The target was methylated-DNA--protein-cysteine methyltransferase.

Target sequence: MIVTTAAFGSHQLTLIASVNEHSSPKLVEVNWLLAGNSWHSSKSIPKLKKHYGLVDQSFTFIDKDSLSKSEPAQALLIDAIAQLEGYFKGERQGFDLPIDASLGTKFQQRVWQALQDIGYGETISYATLAKNVDNPKGFRAVANANGKNPFSIIVPCHRVIASDGKLGGYTGGLDKKEYLLALEGVRCKS

Starting minibinder sequence: SLIDLSDEELAEYLAVGRRFAERHPQDREHFEDLKRRIESGDDPQAESQLAAFYYMARHILARE

Predicted starting complex, target first:
């Protein structure tokens, strides 16, 4: 696994790409790095270690400015950072990046797939998301799966809001959700 | 679901953004660019991006 961090103004993200000898690399994490935290404190790291049978030495941190285009996983991280830069500048509304969502349960993967159908500058309710994954009475389960999305921004869990137009929850903090929605031209009720 | 800032909101967002940029030099260039884009009047994304900058700035300033 190759790990890097990138700053976008006062915001930081941790990005993790798989190193595969038999297939192209994929993103396995894009997540907010909160001020004062290390990428080692990501709740995804223990889950990735268990899922892929990894140890601490299986994760190599490379500074974003030291990433090499000649290495497939590092080239993917360079591309992911470039697309995120375009998104934050308002130049890009969608992403063309390979992700590996296999860490998630089958239900979580269905929810995360449904999220990818929500367009830039659009929102749906948790109730609508629950209907879209054929679990119309399970908005609590859908909200939980939404909050466990390992691909911040790229899989747009921030585009799901409460039926009354309020933000609902967001694992990275409601400030990030409000920020992303405003960037996309969406204003939610407080 | 469009962001269309009132005159009062614009004044507040610029004031908070200015205070934030004074305390956070790494964001100063971004704020000054937003100001220029607002003043030009020909950038349809400028008000949405100023609102995003404001929400970030407001949250961080409240914790200082």
């Amino acid at each position: 696994m190759i790990v890097t961090t990138a700053a976008f103004g006062s915001h930081q993200l941790t990005l993790i790409a798989s190193v595969n000898e038999h297939s192209s690399p994929k993103l396995v994490e894009v997540n907010w790095l909160l001020a004062g935290n290390s990428w080692h404190s990501s709740k995804s790291i223990p889950k990735l270690k268990k899922h892929y049978g990894l140890v601490d030495q299986s994760f190599t941190f490379i500074d974003k400015d030291s990433l090499s285009k000649s290495e497939p996983a590092q080239a993917l991280l360079i591309d992911a950072i470039a697309q995120l830069e375009g998104y934050f500048k308002g130049e890009r509304q969608g992403f063309d990046l390979p992700i590996d969502a296999s860490l998630g349960t089958k239900f979580q993967q269905r929810v995360w797939q449904a999220l990818q159908d929500i367009g830039y500058g659009e929102t749906i309710s948790y109730a609508t998301l629950a209907k879209n994954v054929d679990n119309p009475k399970g908005f609590r389960a859908v909200a939980n799966a939404n909050g466990k999305n390992p691909f911040s921004i790229i899989v747009p869990c921030h585009r799901v809001i409460a039926s009354d137009g309020k933000l609902g929850g967001y694992t990275g903090g409601l400030d990030k959700k409000e920020y992303l929605l405003a960037l996309e031209g969406v204003r939610c009720k407080s | 679901s469009l962001i269309d800032l009132s005159d009062e909101e614009l004044a507040e967002y610029l004031a908070v953004g200015r205070r934030f940029a004074e305390r956070h030099p790494q964001d100063r260039e971004h704020f000054e660019d937003l100001k220029r884009r607002i003043e030009s009047g020909d950038d349809p994304q400028a008000e949405s991006q100023l609102a995003a900058f404001y929400y970030m700035a407001r949250h961080i300033l409240a914790r200082e």

Every structure and every effect on binding described here was computed, not measured.

The first variant made the binder edits Asp27→Glu + Ser48→Asn, and predicted binding was stronger. In helix 2, Glu27 kept the hydrogen bonds that aspartate had made to the target's Ser10, including one to its backbone, but no longer rested against Gly9. In helix 3, Ser48 had only grazed the target, whereas the larger Asn48 settled against its Gly185. Elsewhere, binder Ser1 gained a hydrogen bond to the backbone of target Gly121, while binder Ile3 and Gln49 lost some contacts. Either edit could have supplied the gain, and both were carried forward in the reference, the best design so far.

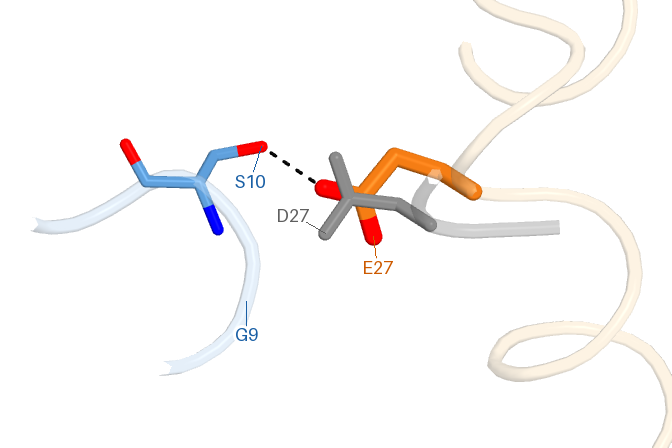
Asp27→Glu beside target Gly9 and Ser10, with the old side chain in gray, the new one in orange and target residues in blue. Here and below, any dashes link polar atoms that lie close in one sampled model; the discussion ignores those that don't recur across predictions.

Ser1→Tyr, in the binder's N-terminal loop, brought a large predicted loss. Serine had lain against target Gly121 and Gly185 and hydrogen-bonded to the Gly121 backbone. Tyrosine touched target Tyr120 and Gly121 but gave up both the hydrogen bond and Gly185, suggesting that a small polar residue suited these loops better than a bulky ring.

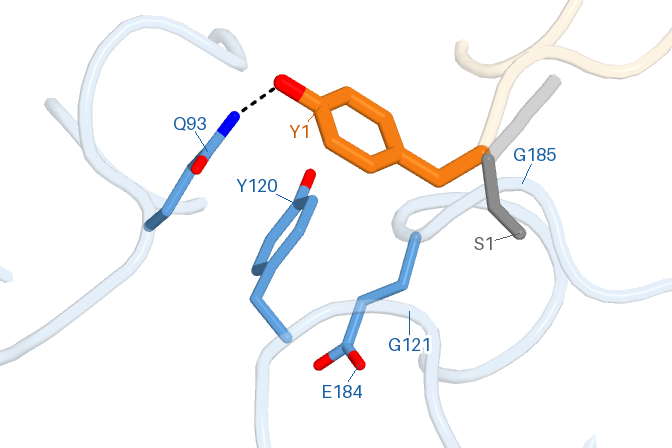
Ser1→Tyr among target Tyr120, Gly121 and Gly185.

With Glu27→Asn + Ala52→Leu, predicted binding was far weaker. In the reference, Glu27 hydrogen-bonded to target Ser10, and Ala52 in helix 3 sat against Tyr179, Ala182 and Leu183 of a target helix. The variant could not be placed reliably on the target, so there were no new contacts to inspect. Leucine may have been too large for alanine's space, or the shorter, neutral asparagine may have served Ser10 poorly.

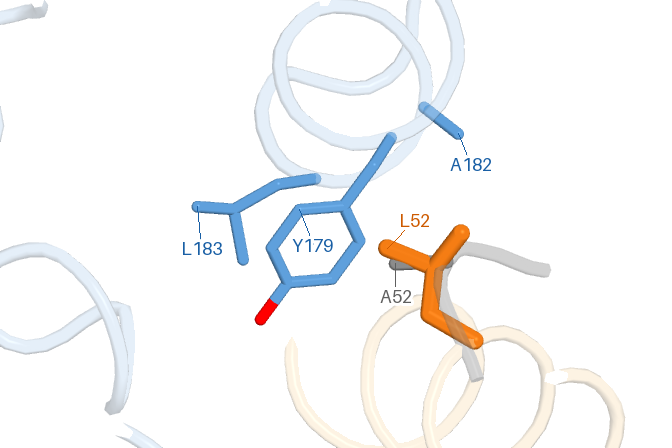
Ala52→Leu with target Tyr179, Ala182 and Leu183.

The single edit Arg58→Gly, in helix 3, was predicted to be very harmful. Arginine had formed a salt bridge with target Glu178, whereas glycine made no lasting contact, and binder Ser1 also lost its hydrogen bond to target Gly121. Removing the charge pair was the likely cause, although glycine's flexible backbone also tends to destabilize helices.

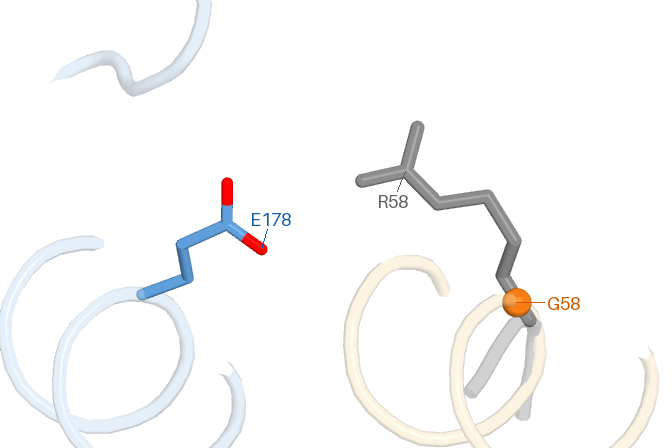
Arg58→Gly opposite target Glu178.

Gln45→Arg, also in helix 3, gave a predicted gain. Glutamine had only brushed target Gly90 and Tyr120, and arginine did much the same while coming just within reach of target Gln93. Such faint contacts did not explain the improvement. Arg45 joined Glu27 and Asn48 in the reference.

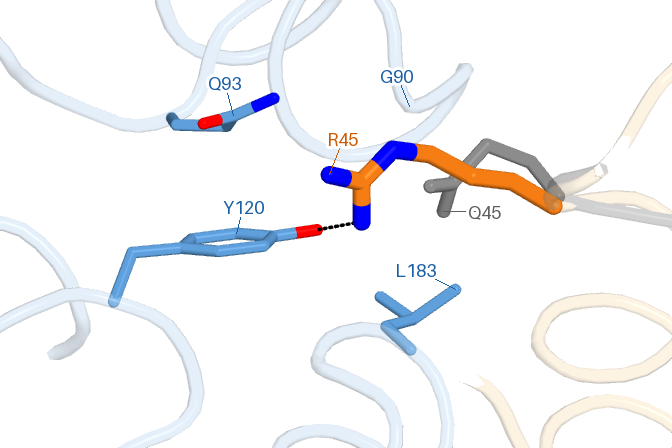
Gln45→Arg near target Gly90, Gln93 and Tyr120.

The pair Leu2→Asp + Gln49→Ile was predicted to be harmless, with binding about unchanged. Binder position 2 hardly met target Gly185 with either side chain. In helix 3, Ile49 exchanged glutamine's hydrogen bond to the backbone of target Lys89 for nonpolar contact with target Leu183, while binder Arg37 picked up a bond to that same backbone. Binder Arg45 and Asn48 gained contacts, and Ser1 and Asp4 lost some. These changes may have cancelled out, and neither edit was kept.

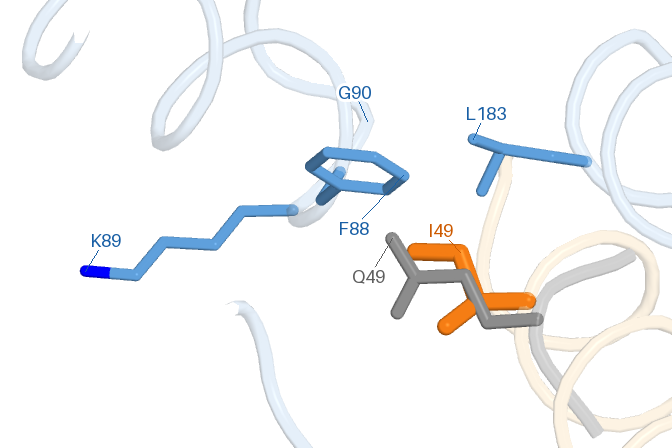
Gln49→Ile with target Phe88, Lys89, Gly90 and Leu183.

Predicted binding became much weaker with Ile3→Leu + Met56→Gly. In the N-terminal loop, Leu3 retained isoleucine's contacts with target Gly185 and Arg187 but missed Ala182. In helix 3, Met56 had stretched across target Ser10, His11 and Tyr179, and glycine held on to none of them. Binder Glu27 also lost part of its hold on the target's Gly9–Ser10 loop. Stripping away methionine's nonpolar surface was a plausible cause, but its effect could not be separated from that of Leu3.

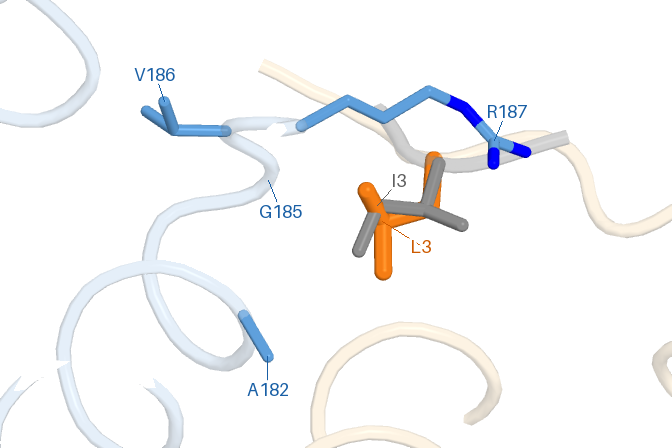
Ile3→Leu beside target Ala182, Gly185, Val186 and Arg187.

Asn48→Arg on its own produced a large predicted loss. Asparagine touched target Leu183 in this reference, and arginine reached Gly185 as well. The binder's N-terminal contacts were rearranged: Ser1 and Ile3 gained backbone hydrogen bonds with target Arg187 and Gly185, respectively, but Ser1 left target Gly121 and Gly185, and binder Asp4 lost its backbone bond to target Arg187. The long side chain may have pushed that loop into a less favorable position, so that new contacts came at the cost of better ones.

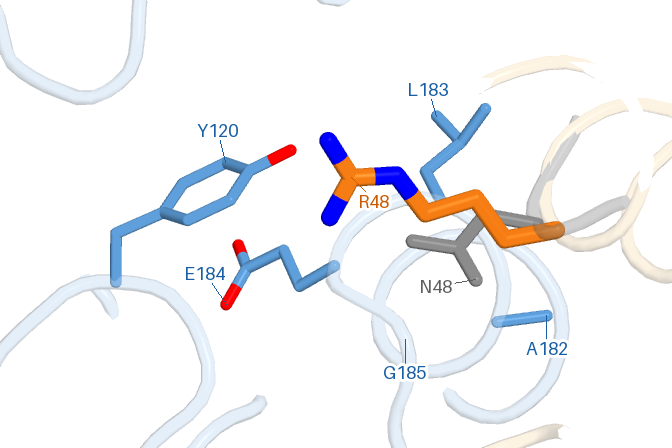
Asn48→Arg near target Leu183, Glu184 and Gly185.

Combining Glu27→Thr + Met56→Phe was predicted to be strongly harmful. No trustworthy bound arrangement emerged, so only the old contacts offered clues. Both residues had touched target Ser10, with Glu27 also on target Gly9 and Met56 on target His11 and Tyr179. Threonine may have been too short to maintain the hydrogen bonds, and a rigid phenyl ring may have fitted less well than methionine's flexible chain.

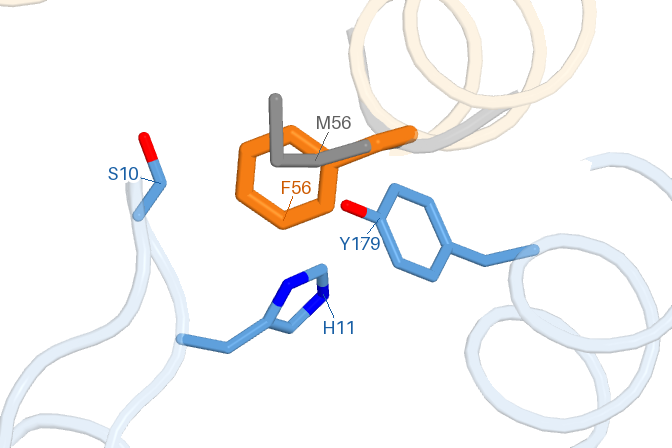
Met56→Phe with target Ser10, His11 and Tyr179.

For Arg58→Gly + His59→Arg, the predicted loss was large. The salt bridge from position 58 to target Glu178 disappeared, but Arg59 formed its own with that glutamate while keeping histidine's contact with target Asp175. Since Gly58 alone had already been very costly, the simplest reading was that a neighboring charge could not make up for it, perhaps because the geometry differed or because glycine still loosened the helix.

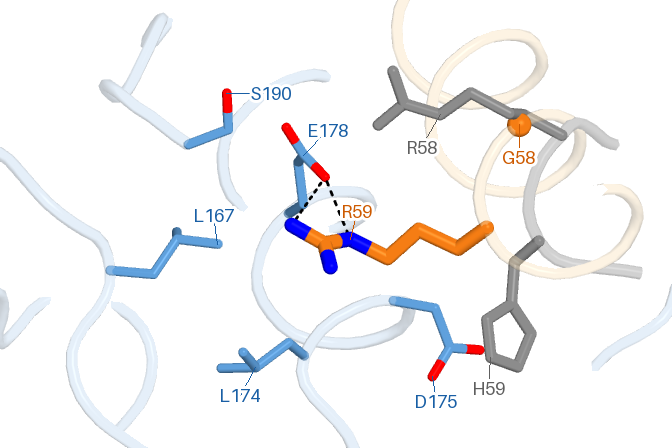
Arg58→Gly + His59→Arg near target Asp175 and Glu178.

Ile3→Glu + Gln49→Ile left predicted binding far weaker. Ile3 had nestled against target Ala182, Gly185 and Arg187, whereas glutamate merely skimmed Arg187 despite their opposite charges. Binder Ser1 lost contacts too. Ile49 traded the backbone hydrogen bond for packing against target Lys89 and Leu183. Because Ile49 had been tolerated alongside Asp2, suspicion fell on the loss of a hydrophobic side chain at position 3, though that edit was not tested alone.

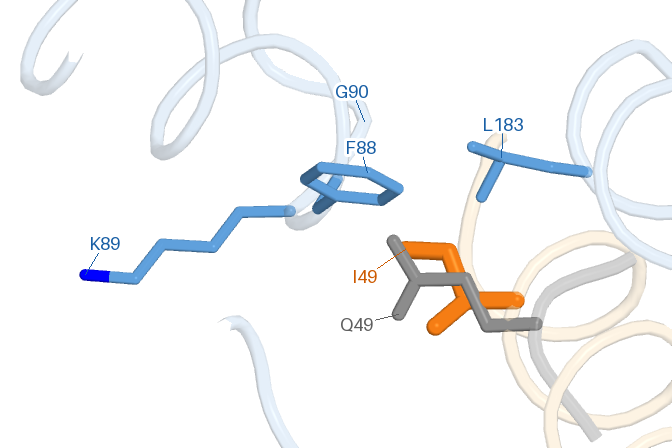
Gln49→Ile beside target Lys89 and Leu183.

The variant Asn48→Trp + Met56→Tyr was predicted to be very harmful. Tryptophan extended asparagine's contact with target Leu183 to Glu184 and Gly185, and the binder's N-terminal contacts shifted in ways that partly echoed Arg48. Tyr56 stayed on target Ser10 and His11 but lost Tyr179. Crowding at position 48, a poorly fitting ring at position 56, or both could have been responsible.

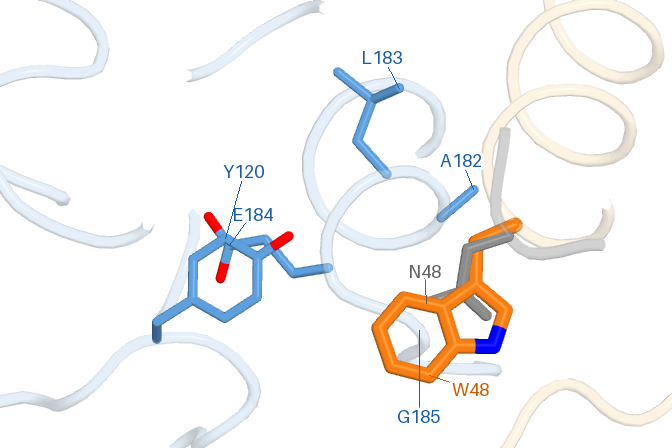
Asn48→Trp with target Leu183, Glu184 and Gly185.

Leu2→His + Gln49→His was predicted to be helpful. His2, like leucine, scarcely reached target Gly185. His49 gave up the hydrogen bond to the backbone of target Lys89 and instead lay against both Lys89 and Leu183. Binder Arg45 gained a hydrogen bond to the backbone of target Gly90 and binder Asn48 gained contact with target Gly185, while binder Ser1 lost its bond to target Gly121. A flat, partly polar ring may have suited this meeting of loop and helix, although Ile49 had reached the same partners and His2 could have contributed. Both histidines entered the reference.

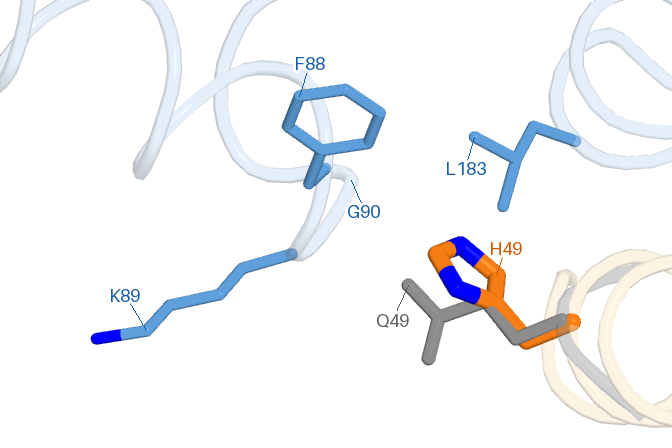
Gln49→His among target Phe88, Lys89, Gly90 and Leu183.

After Phe20→Asn + Tyr55→Phe, predicted binding was much weaker. Phe20, in helix 1, had made only glancing contact with target Ser10, and asparagine made none that persisted. In helix 3, Phe55 covered target Glu178 and Ala182 just as tyrosine had, while binder Glu27 slipped off target Gly9. These small changes hardly accounted for the result. Phe20 may have supported the binder's own fold, or the tyrosine hydroxyl may have mattered in a way the contacts did not reveal.

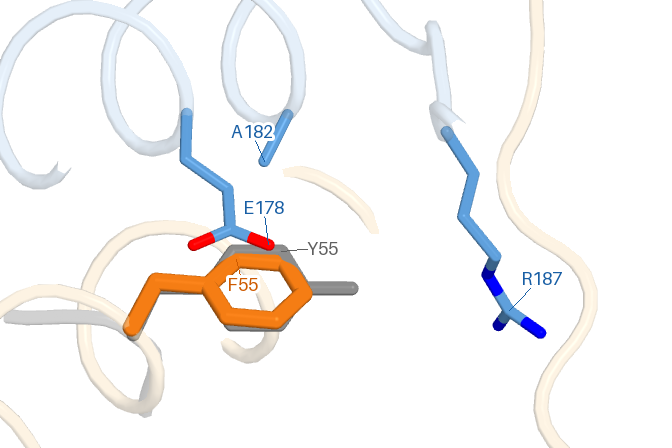
Tyr55→Phe near target Glu178, Ala182 and Arg187.

Phe20→Ala + Arg45→Gln led to a large predicted loss. Alanine lost the faint touch on target Ser10. Gln45 preserved the hydrogen bond to the backbone of target Gly90 and also leaned on that residue, while binder Asn48 lost target Leu183. Undoing the earlier Arg45 edit probably cost something, and shrinking Phe20 may again have disturbed the fold, but the shares could not be assigned.

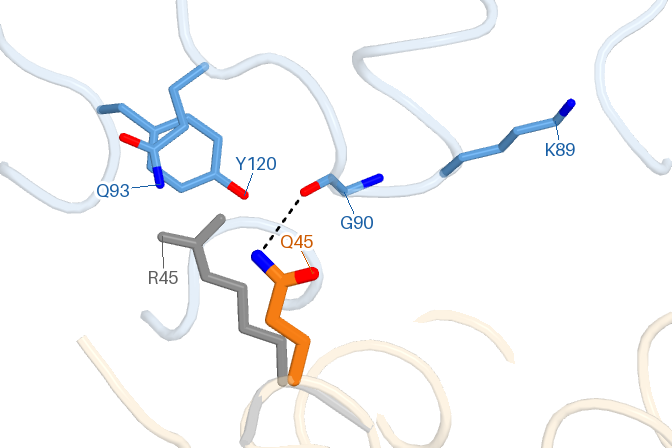
Arg45→Gln with target Lys89, Gly90, Gln93 and Tyr120.

Ala52→Gly removed just one methyl group, and predicted binding was far weaker. That methyl had sat against target Tyr179, Ala182 and Leu183, and without it no dependable complex was obtained. Glycine presumably left a gap and made helix 3 less stable. Together with the earlier Leu52 variant, which also carried a second edit, this suggested a closely fitted site for a small side chain.

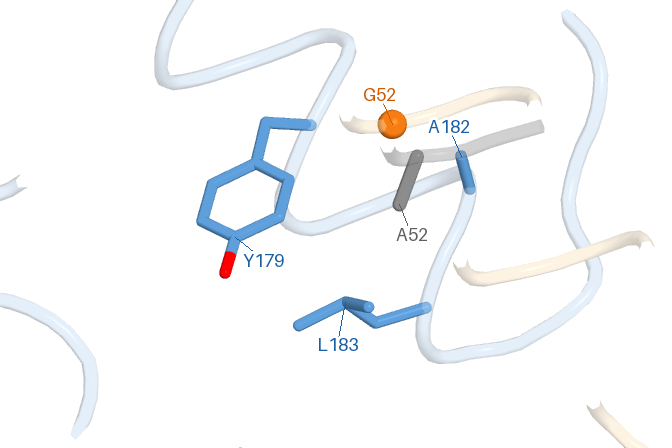
Ala52→Gly opposite target Tyr179, Ala182 and Leu183.

Met56→Gln was predicted to be harmful, though less so than the paired variants involving this position. Glutamine touched target His11 and Tyr179 as methionine had, but binder Glu27 lost target Gly9 and binder Ala52 lost target Ala182. Similar length and flexibility probably preserved the local fit, while the polar amide was a poorer partner for these rings than methionine's thioether. The reference kept Met56.

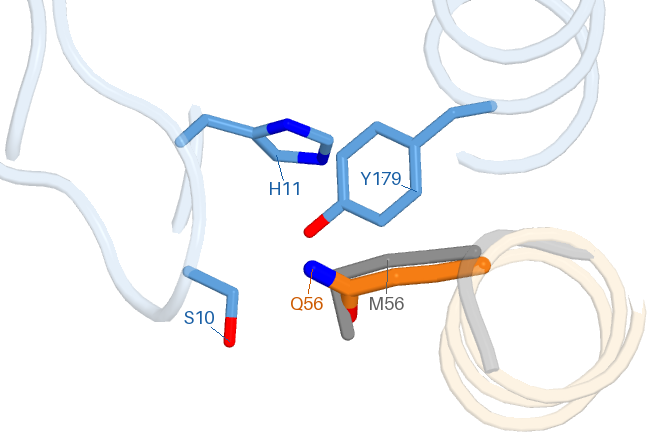
Met56→Gln beside target Ser10, His11 and Tyr179.

The best design overall carried Leu2→His + Asp27→Glu + Gln45→Arg + Ser48→Asn + Gln49→His. Its predicted binding was far stronger than that of the starting design, and its interface was modelled with confidence.

Final minibinder sequence: SHIDLSDEELAEYLAVGRRFAERHPQEREHFEDLKRRIESGDDPRAENHLAAFYYMARHILARE

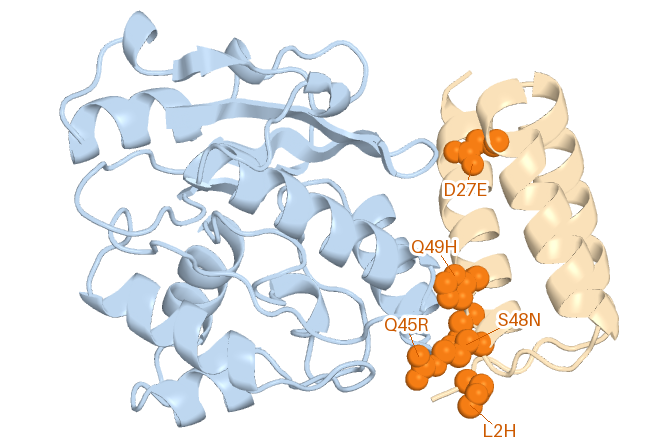
The whole final complex, with the target in pale blue, the binder in pale orange and side chains that differ from the start as orange spheres.

Taken together, the predictions favored a binder whose helix 3 lay along the target helix spanning Asp175 to Leu183. Single edits gave the clearest support for three binder side chains: a small alanine at 52 against target Tyr179, Ala182 and Leu183, a flexible, nonpolar methionine at 56 against target His11 and Tyr179, and a positive arginine at 58 paired with target Glu178. Binder Tyr55 and His59 completed that face, though neither was changed alone.

Around this center, the predictions favored mostly polar side chains facing the target's loops. These were a small serine at binder position 1 and arginine at 45, along with, on the evidence of paired edits, glutamate at 27 for target Ser10, a compact asparagine at 48, and histidine at 49 against target Lys89 and Leu183. The best design also kept hydrophobic Ile3 against target Ala182, Gly185 and Arg187, and an untested salt bridge from binder Glu9 to that arginine.

The predictions argued against glycine at the contact positions of helix 3, bulky residues at 1 or 48, and a polar amide at 56. Less certainly, because the edits came in pairs, they disfavored a larger residue at 52, aromatic rings at 56, short neutral residues at 27, and replacing Ile3 or Phe20. Side chains that fitted the available space and preserved their neighbors' contacts generally fared better in the predictions than those that simply touched more of the target.